# Shaping an antibody against cyanophage Pam3 gp18

The target is a protein containing the gp18 domain, the baseplate plug of the cyanophage Pam3. The site combines a patch of strands, where hydrophobic and charged side chains lie together, with loops rich in acidic residues. The binder was an antibody Fv, made of heavy and light variable domains.

Target sequence: MDYEIPLNFGNQKFNIKLGTTQYKLQLIYRAEQWYLDIFDNAENPLIAGLPMLVGDNLLVQHQHIIKGALYVLNTNEDESQTFSDLSTRIKLFWSDT

Starting antibody: VH: QVQLQESGPGLVKPSETLSLTCTVSGFSKFRDHLHWVRQAPGKGLEWLGVIINEGKKYYNTPFTSRLTISVDTSKNQFSLKLSSVTAADTAVYYCARRNKRKGNHWGQGTLVTVSS VL: EIVLTQSPDFQSVTPKEKVTITCRASQSVSSTLHWYQQKPDQSPKLLIKHASQSVSGIPSRFSGSGSGTDFTLTINSLEAEDAATYYCQQSEDYPRTFGQGTKLEIK

Predicted starting complex, target first:
Amino acid sequence: MDYEIPLNFGNQKFNIKLGTTQYKLQLIYRAEQWYLDIFDNAENPLIAGLPMLVGDNLLVQHQHIIKGALYVLNTNEDESQTFSDLSTRIKLFWSDT
Amino acid sequence: QVQLQESGPGLVKPSETLSLTCTVSGFSKFRDHLHWVRQAPGKGLEWLGVIINEGKKYYNTPFTSRLTISVDTSKNQFSLKLSSVTAADTAVYYCARRNKRKGNHWGQGTLVTVSS
Amino acid sequence: EIVLTQSPDFQSVTPKEKVTITCRASQSVSSTLHWYQQKPDQSPKLLIKHASQSVSGIPSRFSGSGSGTDFTLTINSLEAEDAATYYCQQSEDYPRTFGQGTKLEIK
Repeated sequence: MDYEIPLNFGNQKFNIKLGTTQYKLQLIYRAEQWYLDIFDNAENPLIAGLPMLVGDNLLVQHQHIIKGALYVLNTNEDESQTFSDLSTRIKLFWSDT
Repeated sequence: QVQLQESGPGLVKPSETLSLTCTVSGFSKFRDHLHWVRQAPGKGLEWLGVIINEGKKYYNTPFTSRLTISVDTSKNQFSLKLSSVTAADTAVYYCARRNKRKGNHWGQGTLVTVSS
Repeated sequence: EIVLTQSPDFQSVTPKEKVTITCRASQSVSSTLHWYQQKPDQSPKLLIKHASQSVSGIPSRFSGSGSGTDFTLTINSLEAEDAATYYCQQSEDYPRTFGQGTKLEIK
């Protein structure tokens, strides 16, 4: 089942439970693109610099660290990314299946 | 080369459901934004809705109770169903594809007439 | 919903003249405004994307400008084949919306 991860305007860092595990997610805009960093609950970095790109599961090569799936929706048809796109035109989904 | 092709009945009776299918060559489930747009005779373009990523859907507000857009990735098709039609739904219906690499393409359009 | 208002609704023009068509948005669409050409009995064709970006295969006489709420499509030297209806369209938000159209005819 897919779950939308609620995002806010602008760069952010927040706690979220994905599956049974608590994580801290960070979204940072730089070089005309959004990036996702994932930390454990103790702020240890787990995965850094995931580009928020449309496509298959962002975590496909990180299953040994986090089991599950993260998917990006971008409602810009050219897949462009601006600072104001996060939460509006760019959304993030978690899938436990 | 034809990238999008609408198909379906050209005549629909009032109160029935209008049903159209668009076949999309080289379909990409993650990257294609698949739109329906219509144009009543002599009138402007009216956006109906879109389906993205196999299931994210957005509909134009007046149509939220009557419109269903769906995709069948195994057949490279997406569909429009518009229930409870009236003469006001008479229009040319276009499917349209928006894709970063493949660009912006429209089907040829199909006229659907709602006639009592 | 973002309303797009075009001006003029209709214009009869002489070949080789410069033509401008305007599109005004009811709220900011930043640069996510696109221009389409539709000839009689044909599907719309994208002319300009993101306010001012060129599209492959479109003659260079077509150009676009503007941001925010005020946008312009320019045809620098009109040709007979440019007789068509022109629409602006925004992709800032859902629902997507079109302007009402501007019909150009050749004198």

Every structure and binding outcome here was computed, with no experimental measurement behind it. Each design was compared with the parent sequence, meaning the best one up to that point. Antibody residues are marked heavy or light, and numbering runs sequentially along each chain.

## CDR-H3 and the acidic loop

In the starting model, much of the antibody gathered around the target loop from T75 to E79, which ends in three consecutive acids. Light R96 formed a salt bridge with target E77, light H50 hydrogen-bonded to target D78, and heavy R31 paired with target E79.

The first design, heavy K100I, underperformed in silico. This CDR-H3 lysine had rested against target D78 and E79 while its backbone hydrogen-bonded to that of E77. With isoleucine, the antibody could not be placed reliably on the target. Removing a positive charge beside three acids is a plausible cause.

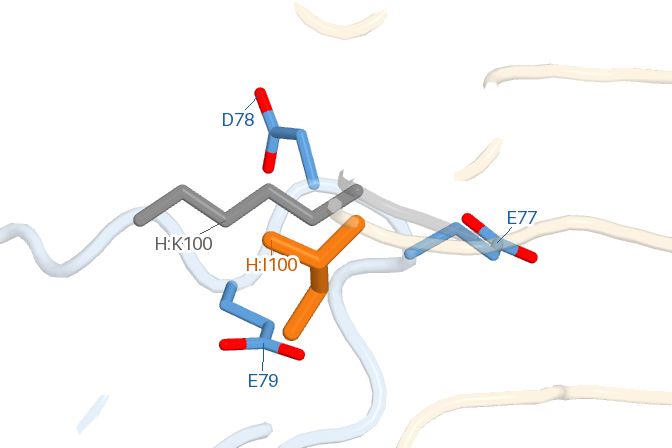
Heavy K100I is overlaid on the parent pose near target E77, D78 and E79, with the old side chain gray, the new one orange and target residues blue. Here and below, any dashes link polar atoms that lie close in one sampled model; the text counts only contacts that most of the models share.

Heavy N99D + light S91Y was predicted to bind more weakly. Both original residues had only grazed target E77, with the CDR-L3 serine also brushing R89, and the variant had no dependable pose. The aspartate may have repelled the loop, or the tyrosine may have crowded it.

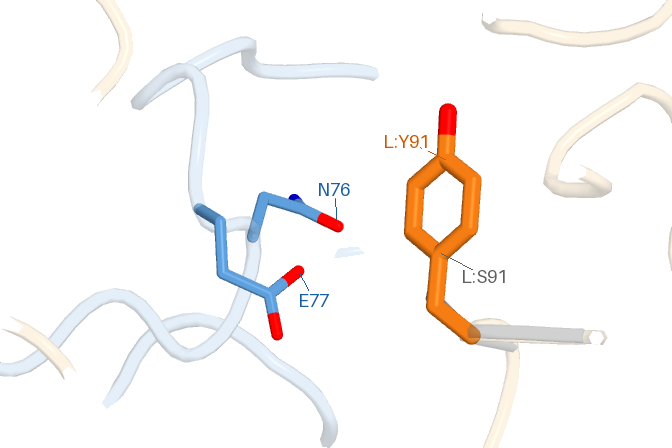
Light S91Y is overlaid on the parent pose beside target N76 and E77.

## CDR-H2 and CDR-H1, from strand to loop

With heavy I52T, computed binding went down. The CDR-H2 isoleucine had packed against target L73. Threonine has a similar branched shape but is smaller and polar, so it probably covered that leucine less well, although its placement was too uncertain to tell.

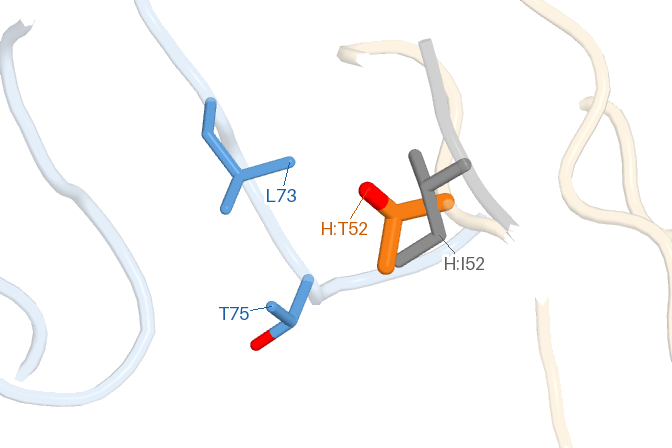
Heavy I52T is overlaid on the parent pose near target L73 and T75.

Heavy R31N + H33Q, both in CDR-H1, made a poorer predicted binder. The mutations removed the arginine that paired with target E79 and the histidine ring that lay against target T75 and E77. No clear binding mode emerged, and either loss could have been responsible.

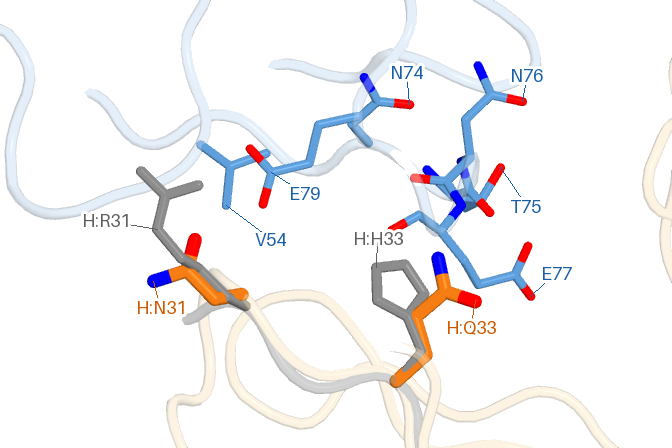
Heavy R31N + H33Q is overlaid on the parent pose by target V54, T75, E77 and E79.

Heavy F30N + H33K underperformed the parent sequence in silico. Heavy F30 had leaned on target G55 and D56, so this design gave up two rings that touched the target, and its position was unresolved. A lysine near target E77 might look attractive, but any benefit was insufficient in this pairing.

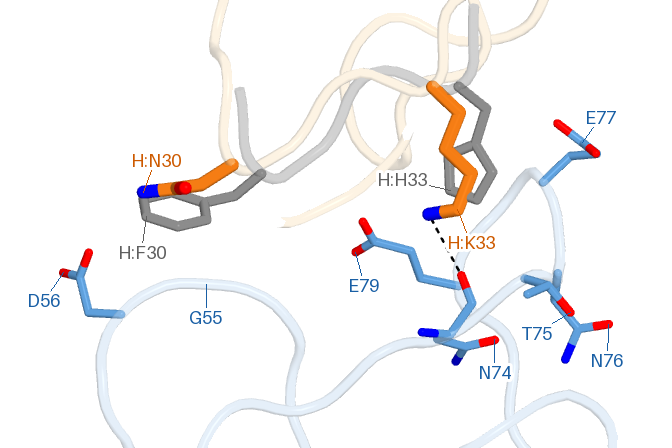
Heavy F30N + H33K appears with target G55, D56, T75 and E77.

## Around target E77

Computed binding fell with heavy N99H + K100I. Both CDR-H3 residues had faced the acidic loop, and the model could not establish where their replacements sat. Heavy K100I had already been unfavorable alone, so the result said little about the histidine.

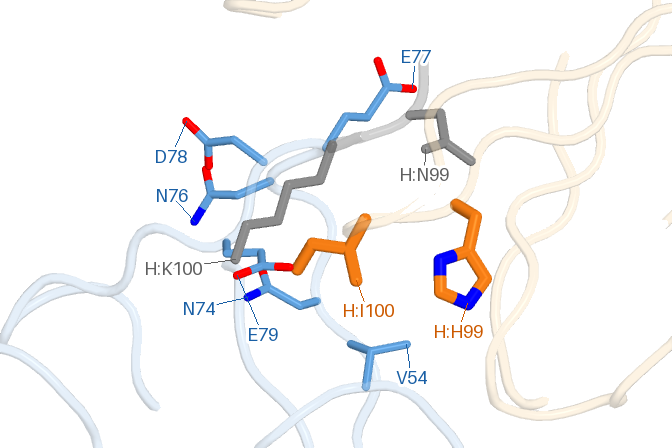
Heavy N99H + K100I is shown near target N76, E77, D78 and E79.

Heavy R98N left computed binding about the same, and the parent sequence was retained. Asparagine packed against target E77 just as arginine had. In this background, the contact apparently required neither a long side chain nor a positive charge.

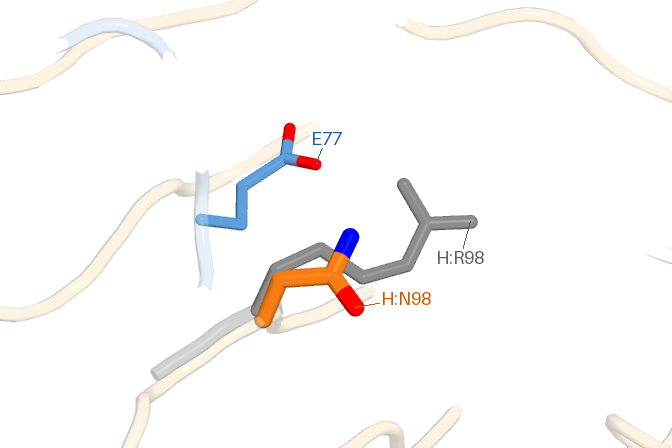
Heavy R98N is shown beside target E77.

Heavy N99L was a poorer predicted binder. The asparagine had made only glancing contact with target E77, yet the leucine variant lacked a trustworthy pose. So light a contact does not explain the result; perhaps asparagine helped CDR-H3 hold its shape.

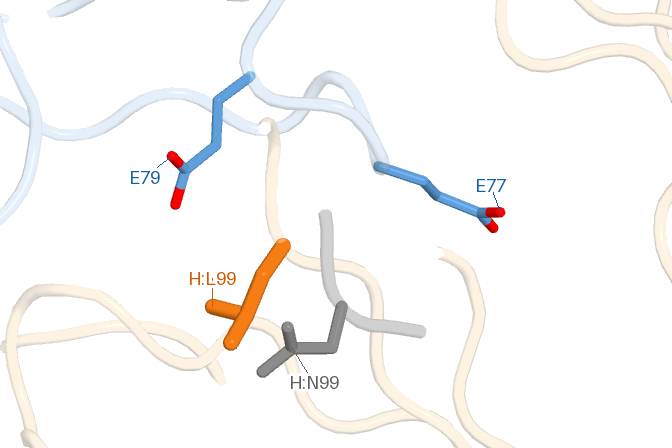
Heavy N99L appears with target E77 and E79.

The heavy H35K design was predicted to bind more weakly. This CDR-H1 histidine had hydrogen-bonded to target E77, and no convincing arrangement was found with lysine. Although its charge complements glutamate, the longer, flexible chain may have fitted poorly where the ring had been.

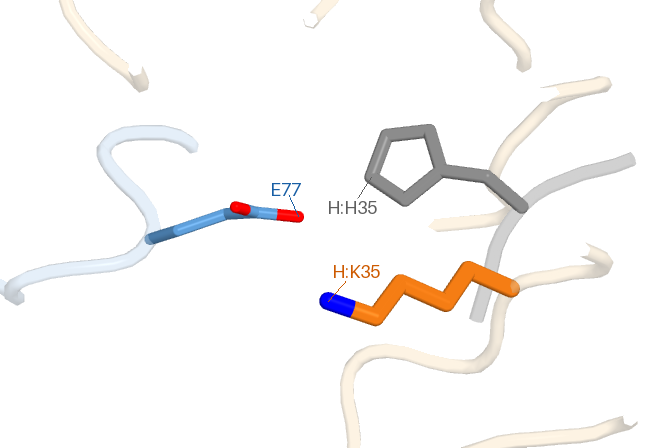
Heavy H35K is shown next to target E77.

## Charged and polar residues across the heavy loops

Heavy K56E + K100I lowered computed binding. The CDR-H2 lysine had lain across target L73 and F93, and the CDR-H3 lysine along the acidic loop. The new contacts could not be assigned with confidence. Since heavy K100I was unfavorable by itself, the glutamate's contribution could not be separated out.

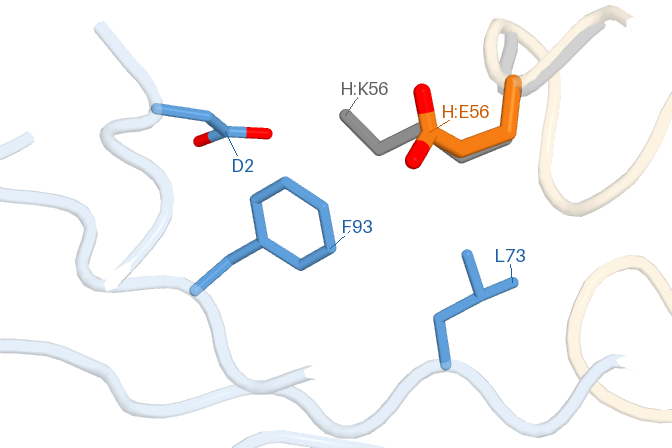
Heavy K56E is overlaid on the parent pose near target D2, L73 and F93.

Heavy H33D + R98Y underperformed in silico. Both original residues had touched target E77, and the variant had no well-defined pose. Adding an acid and removing a base beside that glutamate probably worsened the charge match, though the bulk of tyrosine could also have mattered.

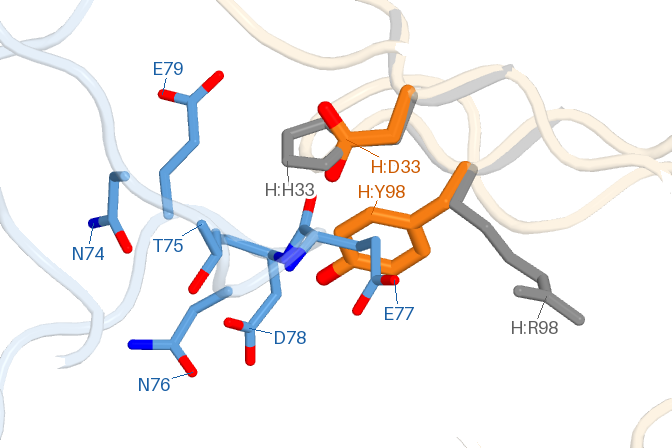
Heavy H33D + R98Y is overlaid on the parent pose along target N74 to E79.

For heavy K100Y, the prediction was weaker binding. Tyrosine offers a broad ring and a hydroxyl, but the model gave no reliable sign that these could replace lysine's contacts with target D78 and E79.

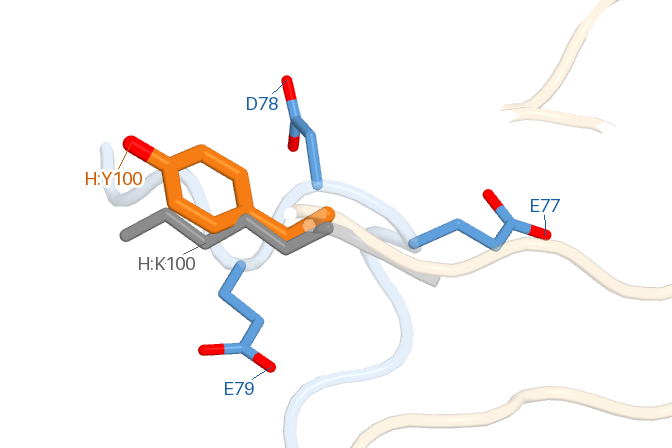
Heavy K100Y is overlaid on the parent pose beside target E77, D78 and E79.

Heavy K100M also sent computed binding down. Methionine comes close to lysine in length and flexibility, yet its placement against the acidic loop remained uncertain. Branched, aromatic and flexible neutral replacements had now all fallen short, suggesting that the positive charge mattered. The starting antibody was still the parent sequence.

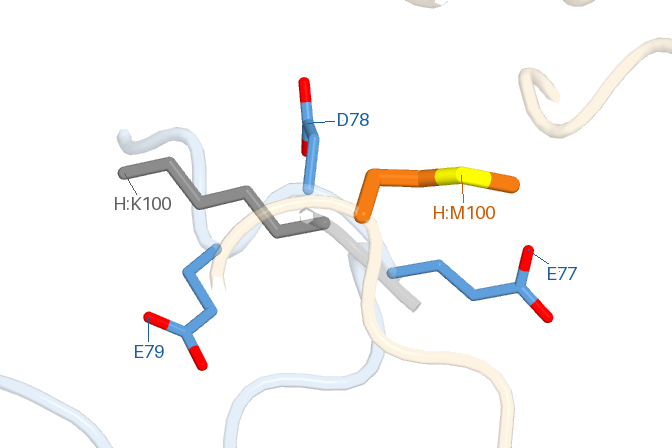
Heavy K100M appears with target E77, D78 and E79.

## The strand face and its edges

With heavy G55S, the antibody was predicted to bind far more tightly, and this design became the parent sequence. The CDR-H2 glycine had made no consistent contact, and serine only brushed target F93.

The larger changes were in CDR-H1. Heavy F30 left target G55 and D56 for Y71 and L73, more natural partners for an aromatic ring, and heavy K29 gained a salt bridge to target D2. Serine restricts the backbone more than glycine does, so it may have favored a loop shape that seated the antibody better on the strands.

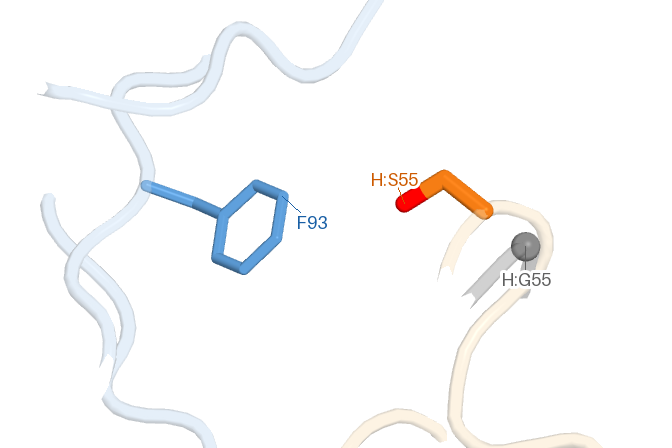
Heavy G55S is shown near target F93, with the previous antibody overlaid on the new pose.

Heavy S28R was a much poorer predicted binder and was not kept. The CDR-H1 serine had no regular partner, whereas arginine formed a salt bridge with target D56. Elsewhere, however, heavy R31 lost its packing against target V54, and heavy K56 lost its contact with target F93. The new charge pair may have come at the expense of the wider fit.

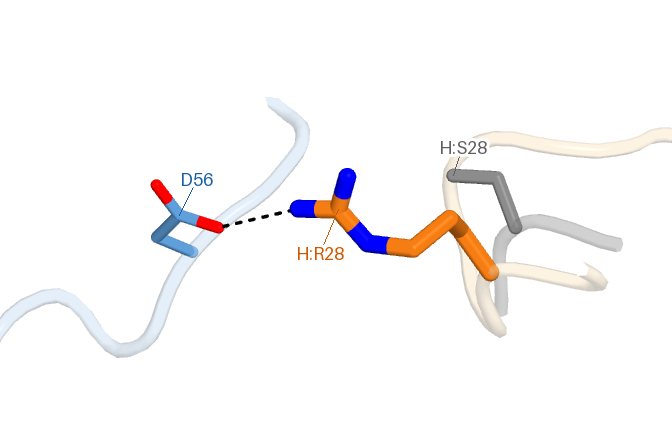
Heavy S28R is shown beside target D56.

Heavy K56E, this time alone, outperformed the parent sequence in silico and was carried forward. In the parent's pose, the lysine had paired with target E4 and touched L73, K91 and F93, but it sat close to the positive charge of K91.

Glutamate reversed the arrangement, forming a salt bridge with target K91 while lying near the like charge of E4. It kept the packing against target L73 and K91 but not F93, and heavy F30 gained contact with target D2. Each side chain thus faced one attraction and one repulsion, and the result suggests that target K91 was the more useful partner.

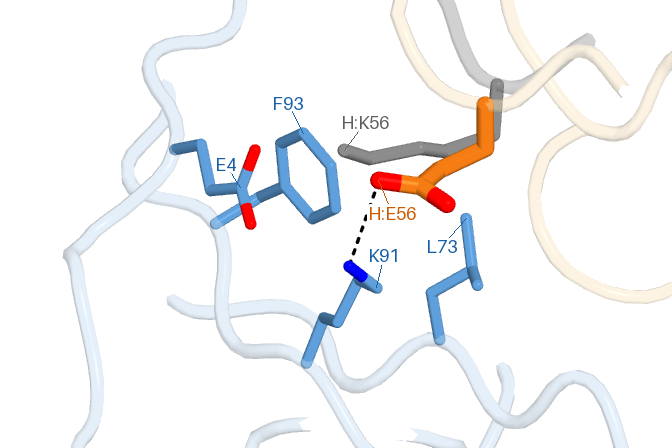
Heavy K56E appears among target E4, L73, K91 and F93.

Heavy K29R + light Y94F raised computed binding, and both mutations entered the parent sequence. Arginine preserved the salt bridge with target D2 and added a hydrogen bond to S95, as its broad guanidinium group can engage several partners. In CDR-L3, phenylalanine packed against target T75 as tyrosine had. The extra hydrogen bond is a possible explanation, but neither mutation was tested alone.

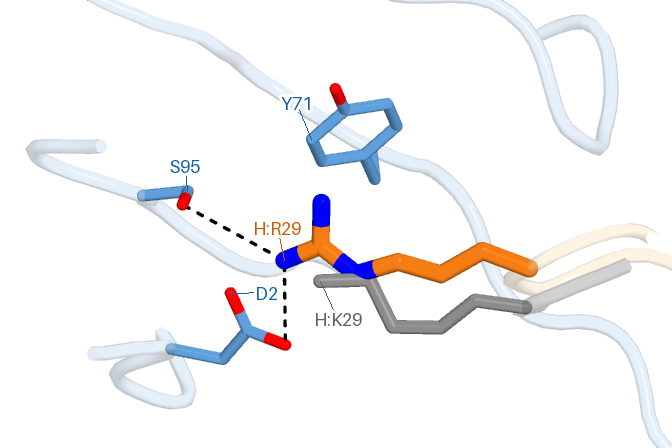
Heavy K29R is shown with target D2, Y71 and S95.

## The base of CDR-H1

Heavy H35D was predicted to bind far more weakly, leaving the parent sequence unchanged. By now the histidine only skimmed target E77, and aspartate made no lasting contact. Light H34 and light S91 gained hydrogen bonds to target E77, and heavy K100 gained one to the backbone of target D78.

Meanwhile, heavy F30 lost contact with target D2, heavy R31 lost a salt bridge to target D56, and heavy N53 came away from target F93. An acid near E77 may have pushed the interface into a less favorable arrangement. Since lysine had also underperformed here, histidine's shape or largely neutral character probably mattered.

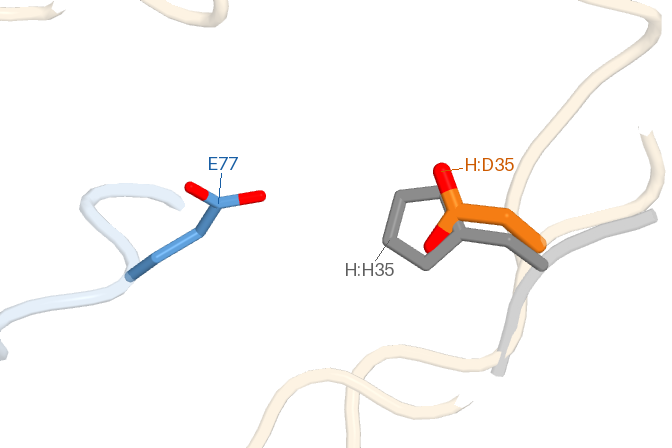
Heavy H35D is shown near target E77.

## The whole interface

The best design overall carried heavy K29R + G55S + K56E and light Y94F. It was predicted to bind far more tightly than the starting antibody, and its interface was modelled with confidence.

Final antibody: VH: QVQLQESGPGLVKPSETLSLTCTVSGFSRFRDHLHWVRQAPGKGLEWLGVIINESEKYYNTPFTSRLTISVDTSKNQFSLKLSSVTAADTAVYYCARRNKRKGNHWGQGTLVTVSS VL: EIVLTQSPDFQSVTPKEKVTITCRASQSVSSTLHWYQQKPDQSPKLLIKHASQSVSGIPSRFSGSGSGTDFTLTINSLEAEDAATYYCQQSEDFPRTFGQGTKLEIK

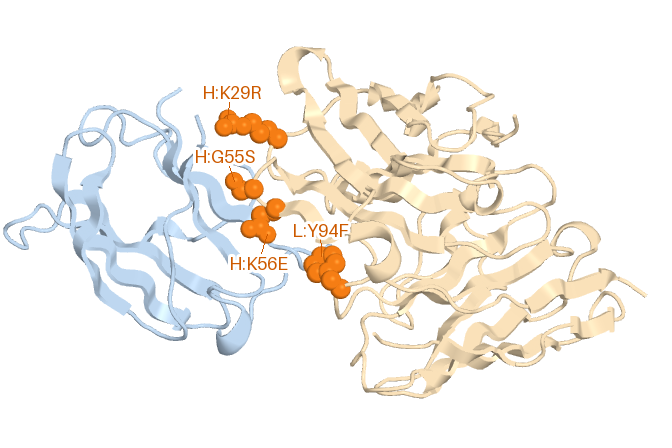
The whole final complex shows the target in pale blue and the antibody in pale orange, with side chains that differ from the start as orange spheres.

At the target's acidic loop, the predictions favor positive and hydrogen-bonding partners: heavy K100 along D78 and E79, light R96 at E77, light H50 at D78, and heavy H33 against T75 and E77. Heavy R98 also paired with target E77 in the final model, though asparagine was tolerated there in the starting background. Aromatic rings at heavy 58 and light 94 covered target T75, while light E92 paired with target R89.

On the strands, they favor hydrophobic packing bordered by matched charges. Heavy F30 lay against target Y71, L73 and F93, and heavy I52 against target L73 and T75. Around them, heavy R29, R31 and E56 paired with target D2, D56 and K91, respectively. Serine was strongly preferred to glycine at heavy 55, despite its modest direct contact.

The predictions argue against neutral replacements for heavy K100, lysine or aspartate at heavy 35, threonine at heavy 52, leucine at heavy 99 and arginine at heavy 28. They favor keeping both the strand face and the acidic loop engaged over adding a salt bridge or hydrogen bond that disturbs the surrounding fit.